Engineer: A lone tyrosine stands out in this site, among methionines, leucines and glutamines on mostly helical surface. The target is a phasin family protein from Ferrimonas, possibly just one domain of it.

Target sequence: MYMEMMKQFQDQAQRFSAPWVEMNQLLADHYQQLTRLQQEAGKHYTDLSIDQIQACADVKDLQTLTALAGKQMQLMGEISGRMMQDMQTLNEMGQAFRASMDKLTRPQS

Starting minibinder: SLEEIKDVIKEILDLLKDVSPEIAKTTKSILKKHVSKLKKAVDKIEKIAEEDPEGEPPAEFVIGNLVGHFLIFLFTVLGFVLRNANN

Folding the sequences together gives this model.
Amino acid sequence: MYMEMMKQFQDQAQRFSAPWVEMNQLLADHYQQLTRLQQEAGKHYTDLSIDQIQACADVKDLQTLTALAGKQMQLMGEISGRMMQDMQTLNEMGQAFRASMDKLTRPQS
Amino acid sequence: SLEEIKDVIKEILDLLKDVSPEIAKTTKSILKKHVSKLKKAVDKIEKIAEEDPEGEPPAEFVIGNLVGHFLIFLFTVLGFVLRNANN
Repeated sequence: MYMEMMKQFQDQAQRFSAPWVEMNQLLADHYQQLTRLQQEAGKHYTDLSIDQIQACADVKDLQTLTALAGKQMQLMGEISGRMMQDMQTLNEMGQAFRASMDKLTRPQS
Repeated sequence: SLEEIKDVIKEILDLLKDVSPEIAKTTKSILKKHVSKLKKAVDKIEKIAEEDPEGEPPAEFVIGNLVGHFLIFLFTVLGFVLRNANN
């Protein structure tokens, strides 16, 4: 009898505490996704900076200046395009996070 | 900064009076197109930050990146024009 009462109490405590554990895991997963996006964006911006430095160092005449100008035009497009893509990715991650949190907090019968 | 961009462009344009007509014409065309592209890129990014408060810190970082890369480009153009002035 005492052991069965203890088991029922432990089951009730686990049910009550389960949303907190799952909430923390959702937060950790969301933070990990955000961190990966930041790392990928940082790598992309670094690669663009290296490409620009190399193209700038190659300018010796009008032809190589014109080549740099083309690369610079592409670079501005890639930087702004990455921003727009990353904002869309952040919105999708936020919607997925909110949907998972909503499922966790809904009553189940 | 945007103020530094304006100052460097002004100096480049003054020096173009001292280079060959081919270099002057090509450099002016390049600067005009790139300033227009930079303004469009900054305007798009500012619009994102205006529509989404969480977009403002990334927008400031990206605009700073655009301006910094554009200044490096302009200093490279300036150096090229200086090397070709009256030579």

Analyst: Every structure and binding change here is computed from modelled interfaces, not measured. Substitutions are always in the binder, and each trial is compared with the template, the best design so far.

Engineer: What happens with glutamate in place of His34 and leucine in place of His69?

Analyst: Computed binding goes down sharply, with no reliable pose. In the template, His34 hydrogen-bonds to the backbone of target Ala69, and His69 to target Ser49 and Gln52. Either loss could matter.

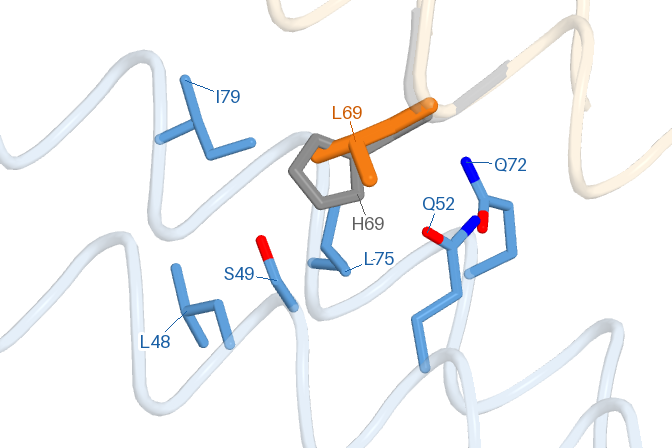
Leucine in place of His69, overlaid near target Ser49 and Gln52, with the old side chain gray, the new orange and target residues blue. In every panel, a dashed line is a polar contact in that particular model; some don't hold up in repeat predictions, and the text doesn't count them.

Engineer: And arginine in place of Lys37, methionine in place of Leu66 and glutamine in place of Ile72?

Analyst: That variant is predicted to bind far more weakly, and its placement is uncertain. Lys37 and Leu66 normally meet target Met76, while Ile72 meets target Gln52. Their effects cannot be separated.

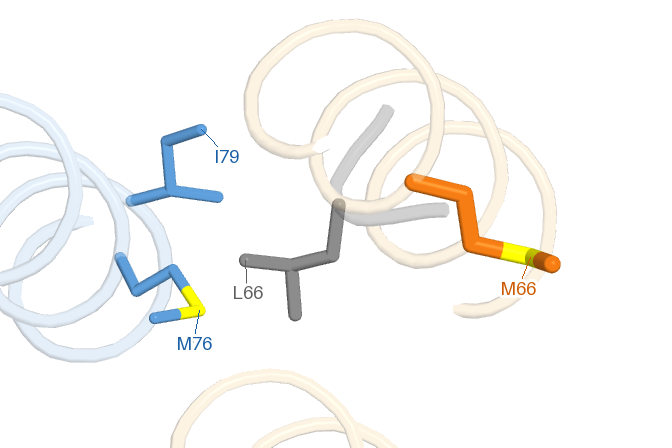
Methionine in place of Leu66, overlaid near target Met76 and Ile79.

Engineer: What about leucine in place of His69 alone?

Analyst: Computed binding falls steeply, without a trustworthy pose. Leucine cannot make histidine's side-chain hydrogen bonds to target Ser49 and Gln52, which this template may depend on.

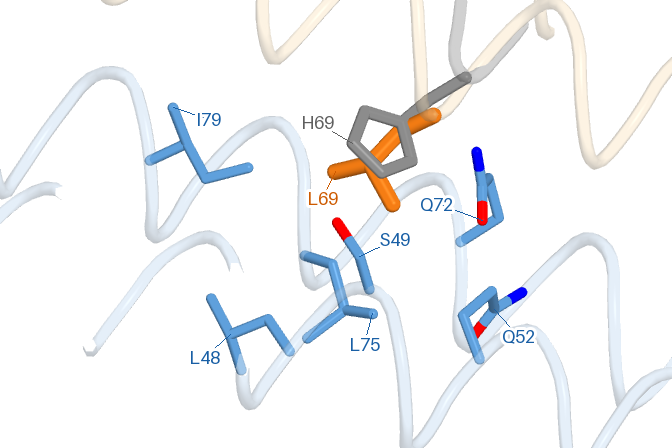
Leucine in place of His69, near target Ser49, Gln52 and Leu75.

Engineer: How about alanine in place of Glu22, leucine in place of Phe61 and glutamate in place of Asn65?

Analyst: Much weaker binding is predicted, and no pose is convincing. Smaller side chains might loosen Glu22's contact with target Leu62 and Phe61's with target Tyr45. Asn65 only grazes target Ile79.

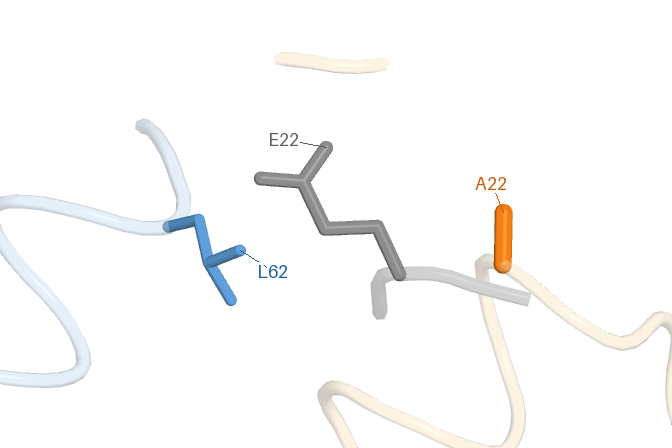
Alanine in place of Glu22, overlaid near target Leu62.

Engineer: Alanine in place of Leu66?

Analyst: Computed binding goes down a long way, leaving the pose unclear. Leu66 rests against target Met76 and Ile79, and a methyl group is probably too small to cover that hydrophobic patch.

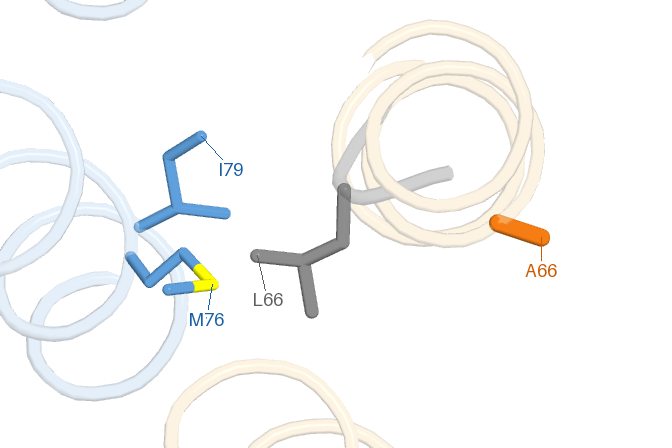
Alanine in place of Leu66, overlaid near target Met76 and Ile79.

Engineer: What comes of asparagine in place of Ile72 and valine in place of Arg83?

Analyst: The pair is predicted to bind much more weakly, with no dependable pose. Ile72 lies against target Gln52, and Arg83 just brushes target Val59. Those modest contacts leave the drop unexplained.

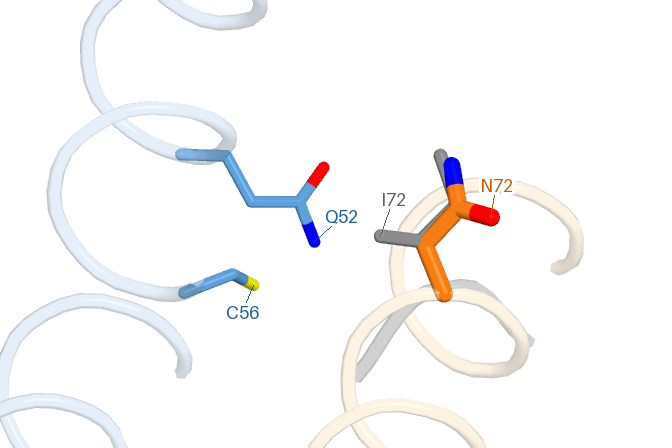
Asparagine in place of Ile72, overlaid near target Gln52 and Cys56.

Engineer: And tyrosine in place of Pro58?

Analyst: Computed binding drops heavily, and the binder's position is in doubt. Pro58 touches target Met83. This template may not accommodate a large ring there, though the contacts don't show why.

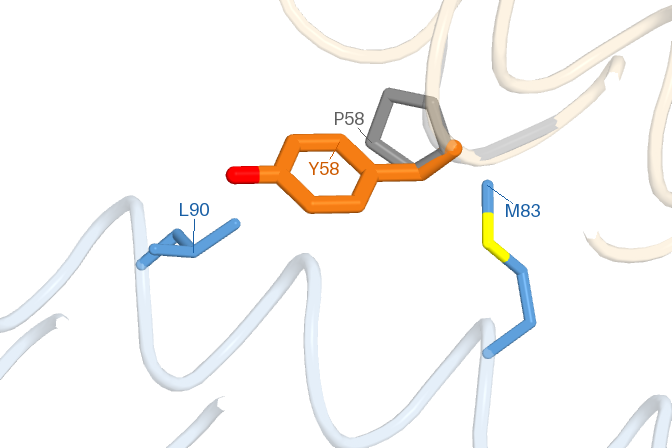
Tyrosine in place of Pro58, overlaid near target Met83 and Leu90.

Engineer: What about tryptophan in place of His34, aspartate in place of Lys37 and valine in place of Thr76?

Analyst: Predicted binding is far weaker, with no settled pose. His34 and Lys37 both lie against target Met73 and Met76, where added bulk or a short, charged side chain could fit poorly. Thr76's packing on target Cys56, Val59 and Leu68 may also suffer.

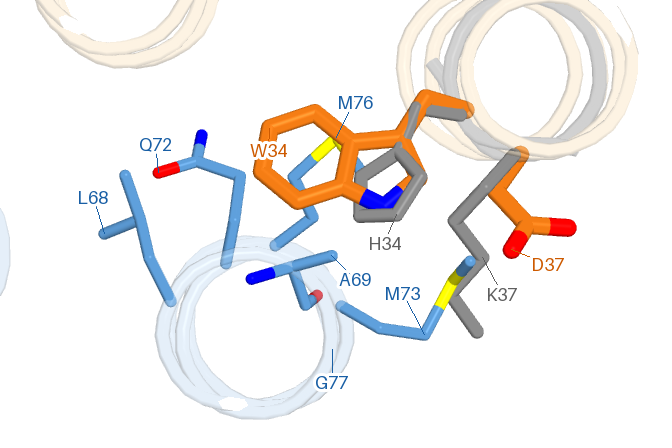
Tryptophan in place of His34 and aspartate in place of Lys37, overlaid near target Met73 and Met76.

Engineer: Glutamate in place of Pro58, with leucine in place of both Phe61 and Phe70?

Analyst: Computed binding goes down greatly, and the pose is unreliable. A charge replaces the proline beside target Met83, and the rings meeting target Tyr45 and Met76 disappear. Any of these could contribute.

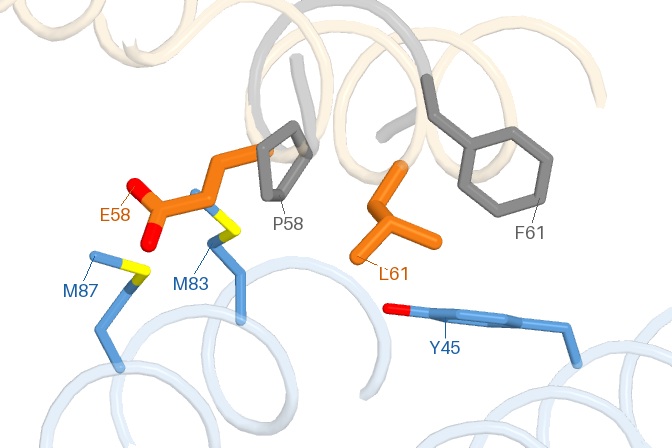
Leucine in place of Phe61 and glutamate in place of Pro58, overlaid near target Tyr45, Met83 and Met87.

Engineer: What if we combine glutamate in place of His34 with tyrosine in place of Pro58?

Analyst: This design is predicted to bind more tightly and becomes the template. Tyr58 keeps proline's contact with target Met83, adds Ala41, Asp86 and Leu90, and hydrogen-bonds to Asp86, as suits a ring bearing a hydroxyl. Glu34 still meets target Ala69, Gln72 and Met73, but loses the backbone hydrogen bond and Met76. Binder Ile48 lets go of target Met83. Since tyrosine alone fares badly, the gain appears to depend on the pairing.

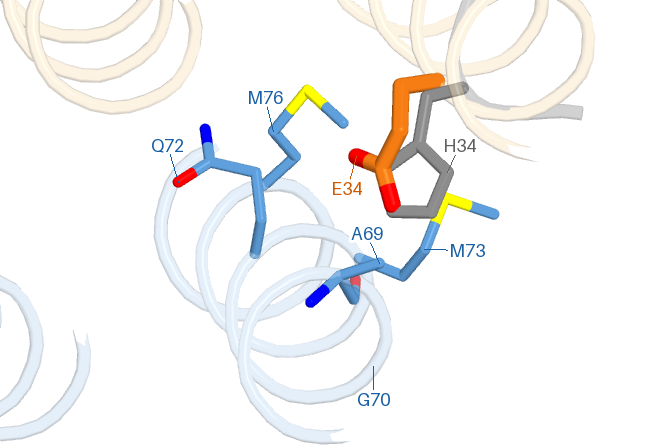
Glutamate in place of His34, near target Ala69, Gln72 and Met73.

Engineer: How do leucine in place of Ile30 and valine in place of Lys33 fare?

Analyst: Computed binding is essentially unchanged, so the template stays. Leu30 adds target Thr66 to the existing Leu65 and Ala69 contacts, and Val33 settles against target Met73, which lysine only skims. Extra contacts need not bring a gain.

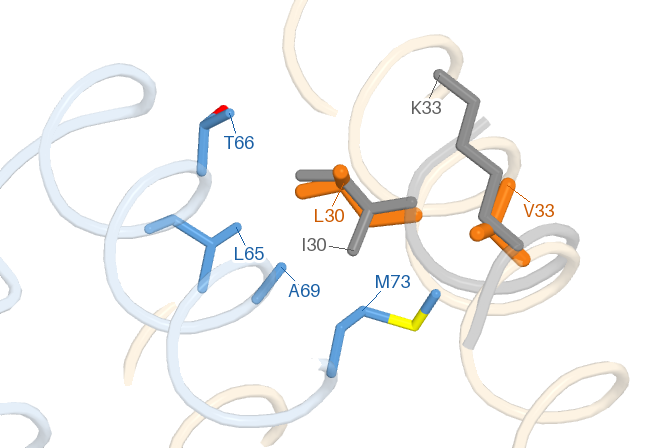
Leucine in place of Ile30 and valine in place of Lys33, near target Leu65, Thr66, Ala69 and Met73.

Engineer: And asparagine in place of Ile30?

Analyst: It is predicted to bind far more weakly, without a credible pose. Target Leu65 and Ala69 offer Ile30 nonpolar side chains, which probably suit isoleucine or leucine better than an amide.

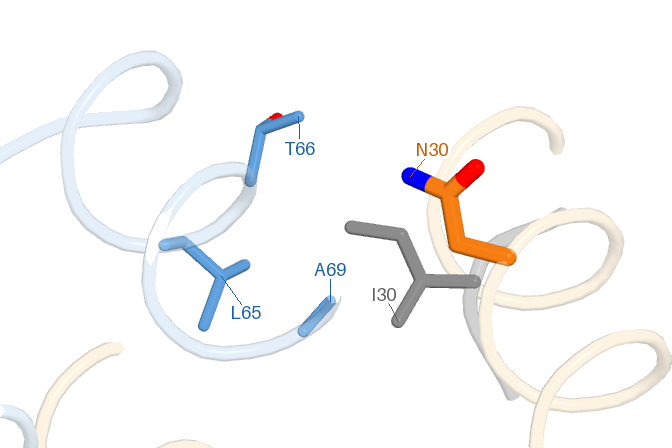
Asparagine in place of Ile30, overlaid near target Leu65 and Ala69.

Engineer: Valine in place of Ile30, glutamate in place of Leu38 and leucine in place of Phe80?

Analyst: Computed binding plunges, and no pose can be trusted. Valine shortens the side chain facing target Leu65, and glutamate brings charge toward target Met76. Phe80's ring, spanning target Val59 through Leu62 and touching Leu65, also goes. No single cause is isolated.

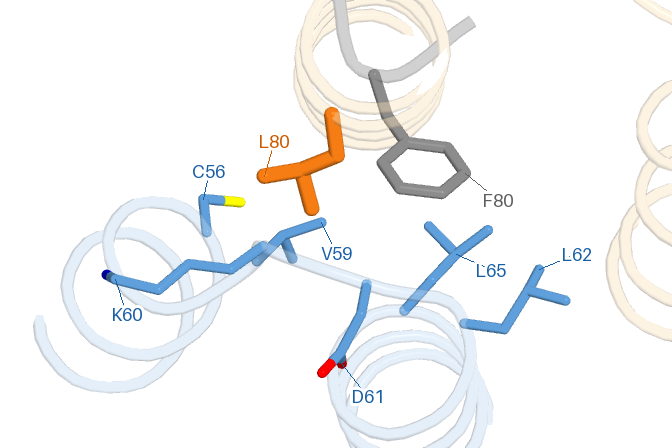
Leucine in place of Phe80, overlaid near target Val59, Leu62 and Leu65.

Engineer: What about lysine in place of Ala59 and isoleucine in place of Phe73?

Analyst: The prediction is for much weaker binding, with an uncertain pose. Ala59 hardly reaches target Met83, whereas Phe73 covers target Leu68, Ala69 and Gln72. Losing the ring might hurt, as might crowding by lysine.

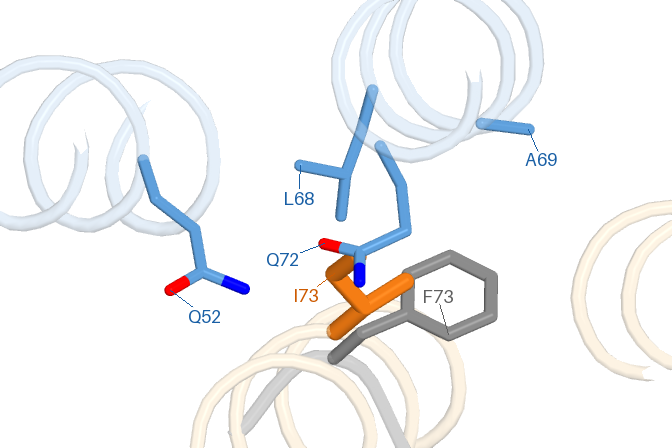
Isoleucine in place of Phe73, overlaid near target Leu68, Ala69 and Gln72.

Engineer: And glutamate in place of Lys37, alanine in place of Ile48 and arginine in place of Ile72?

Analyst: Computed binding goes up, and the template takes all three. Arg72, long and polar at its tip, adds a hydrogen bond to target Gln52 and reaches Ile53. Glu37 retains target Met73 and Met76, and Ala48 retains target Met84 and Met87. Elsewhere, binder Glu54 gains a hydrogen bond to target His30, while binder Tyr58 and Phe61 pick up target Gln38. The credit belongs to the set.

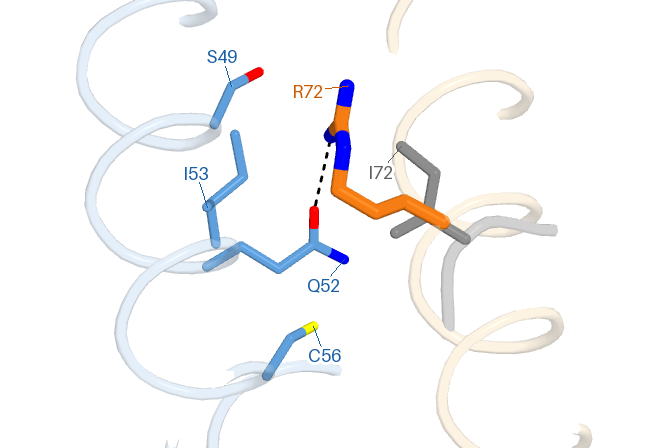
Arginine in place of Ile72, near target Gln52 and Ile53.

Engineer: What does leucine in place of His69 do on this template?

Analyst: It is predicted to bind more tightly and is kept. Leu69 preserves the backbone hydrogen bond to target Gln52 and the packing on Gln52 and Leu75, but gives up histidine's contacts and hydrogen bonds with Tyr45 and Ser49. Binder Glu37 also loses target Met76, and binder Phe73 loses target Ala69. These losses don't explain the gain. Perhaps the intervening substitutions make histidine's polar bonds dispensable, letting a nonpolar side chain suit target Leu75.

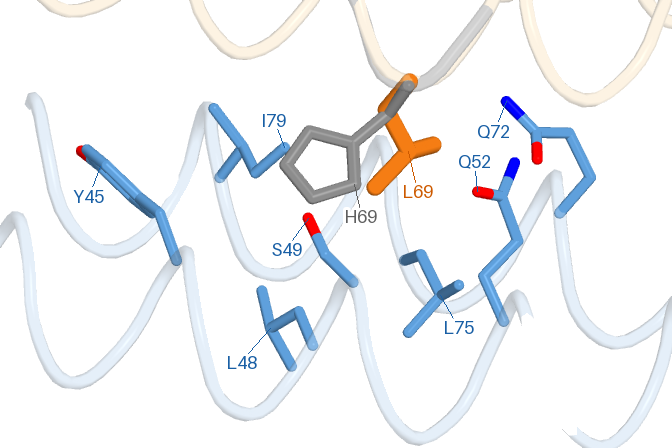
Leucine in place of His69, near target Tyr45, Ser49, Gln52 and Leu75.

Engineer: Which design is best overall?

Analyst: This last one, predicted to bind far more tightly than the start, with a confidently modelled interface. It carries Glu34, Glu37, Ala48, Tyr58, Leu69 and Arg72.

Final sequence: SLEEIKDVIKEILDLLKDVSPEIAKTTKSILKKEVSELKKAVDKIEKAAEEDPEGEPYAEFVIGNLVGLFLRFLFTVLGFVLRNANN

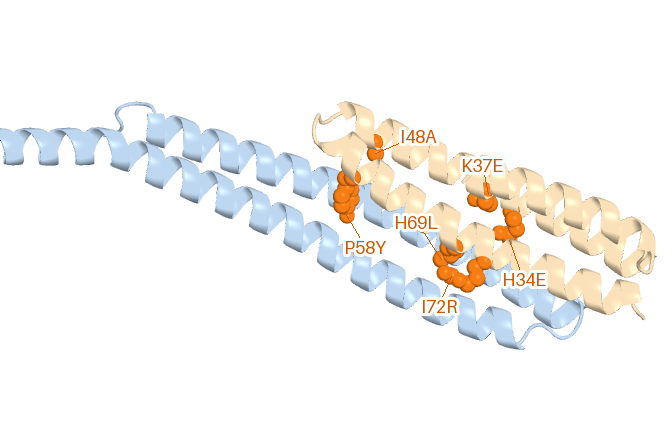
The final complex, with the target pale blue, the binder pale orange and side chains that differ from the start as orange spheres.

Engineer: So what does this target want from a binder?

Analyst: The predictions favor sizeable nonpolar side chains at binder position 30, against target Leu65 and Ala69, and at 66, against target Met76 and Ile79. The best design also keeps binder Leu38 and phenylalanines at 61, 70, 73 and 80, though none is tested alone.

Favored polar contacts, each arriving with other substitutions, run from binder Tyr58 to target Asp86 and from binder Arg72 to target Gln52. The predictions argue against asparagine at 30, alanine at 66 and judging a substitution outside its context: binder Tyr58 is favored only alongside Glu34, and Leu69 only once the other retained substitutions are present.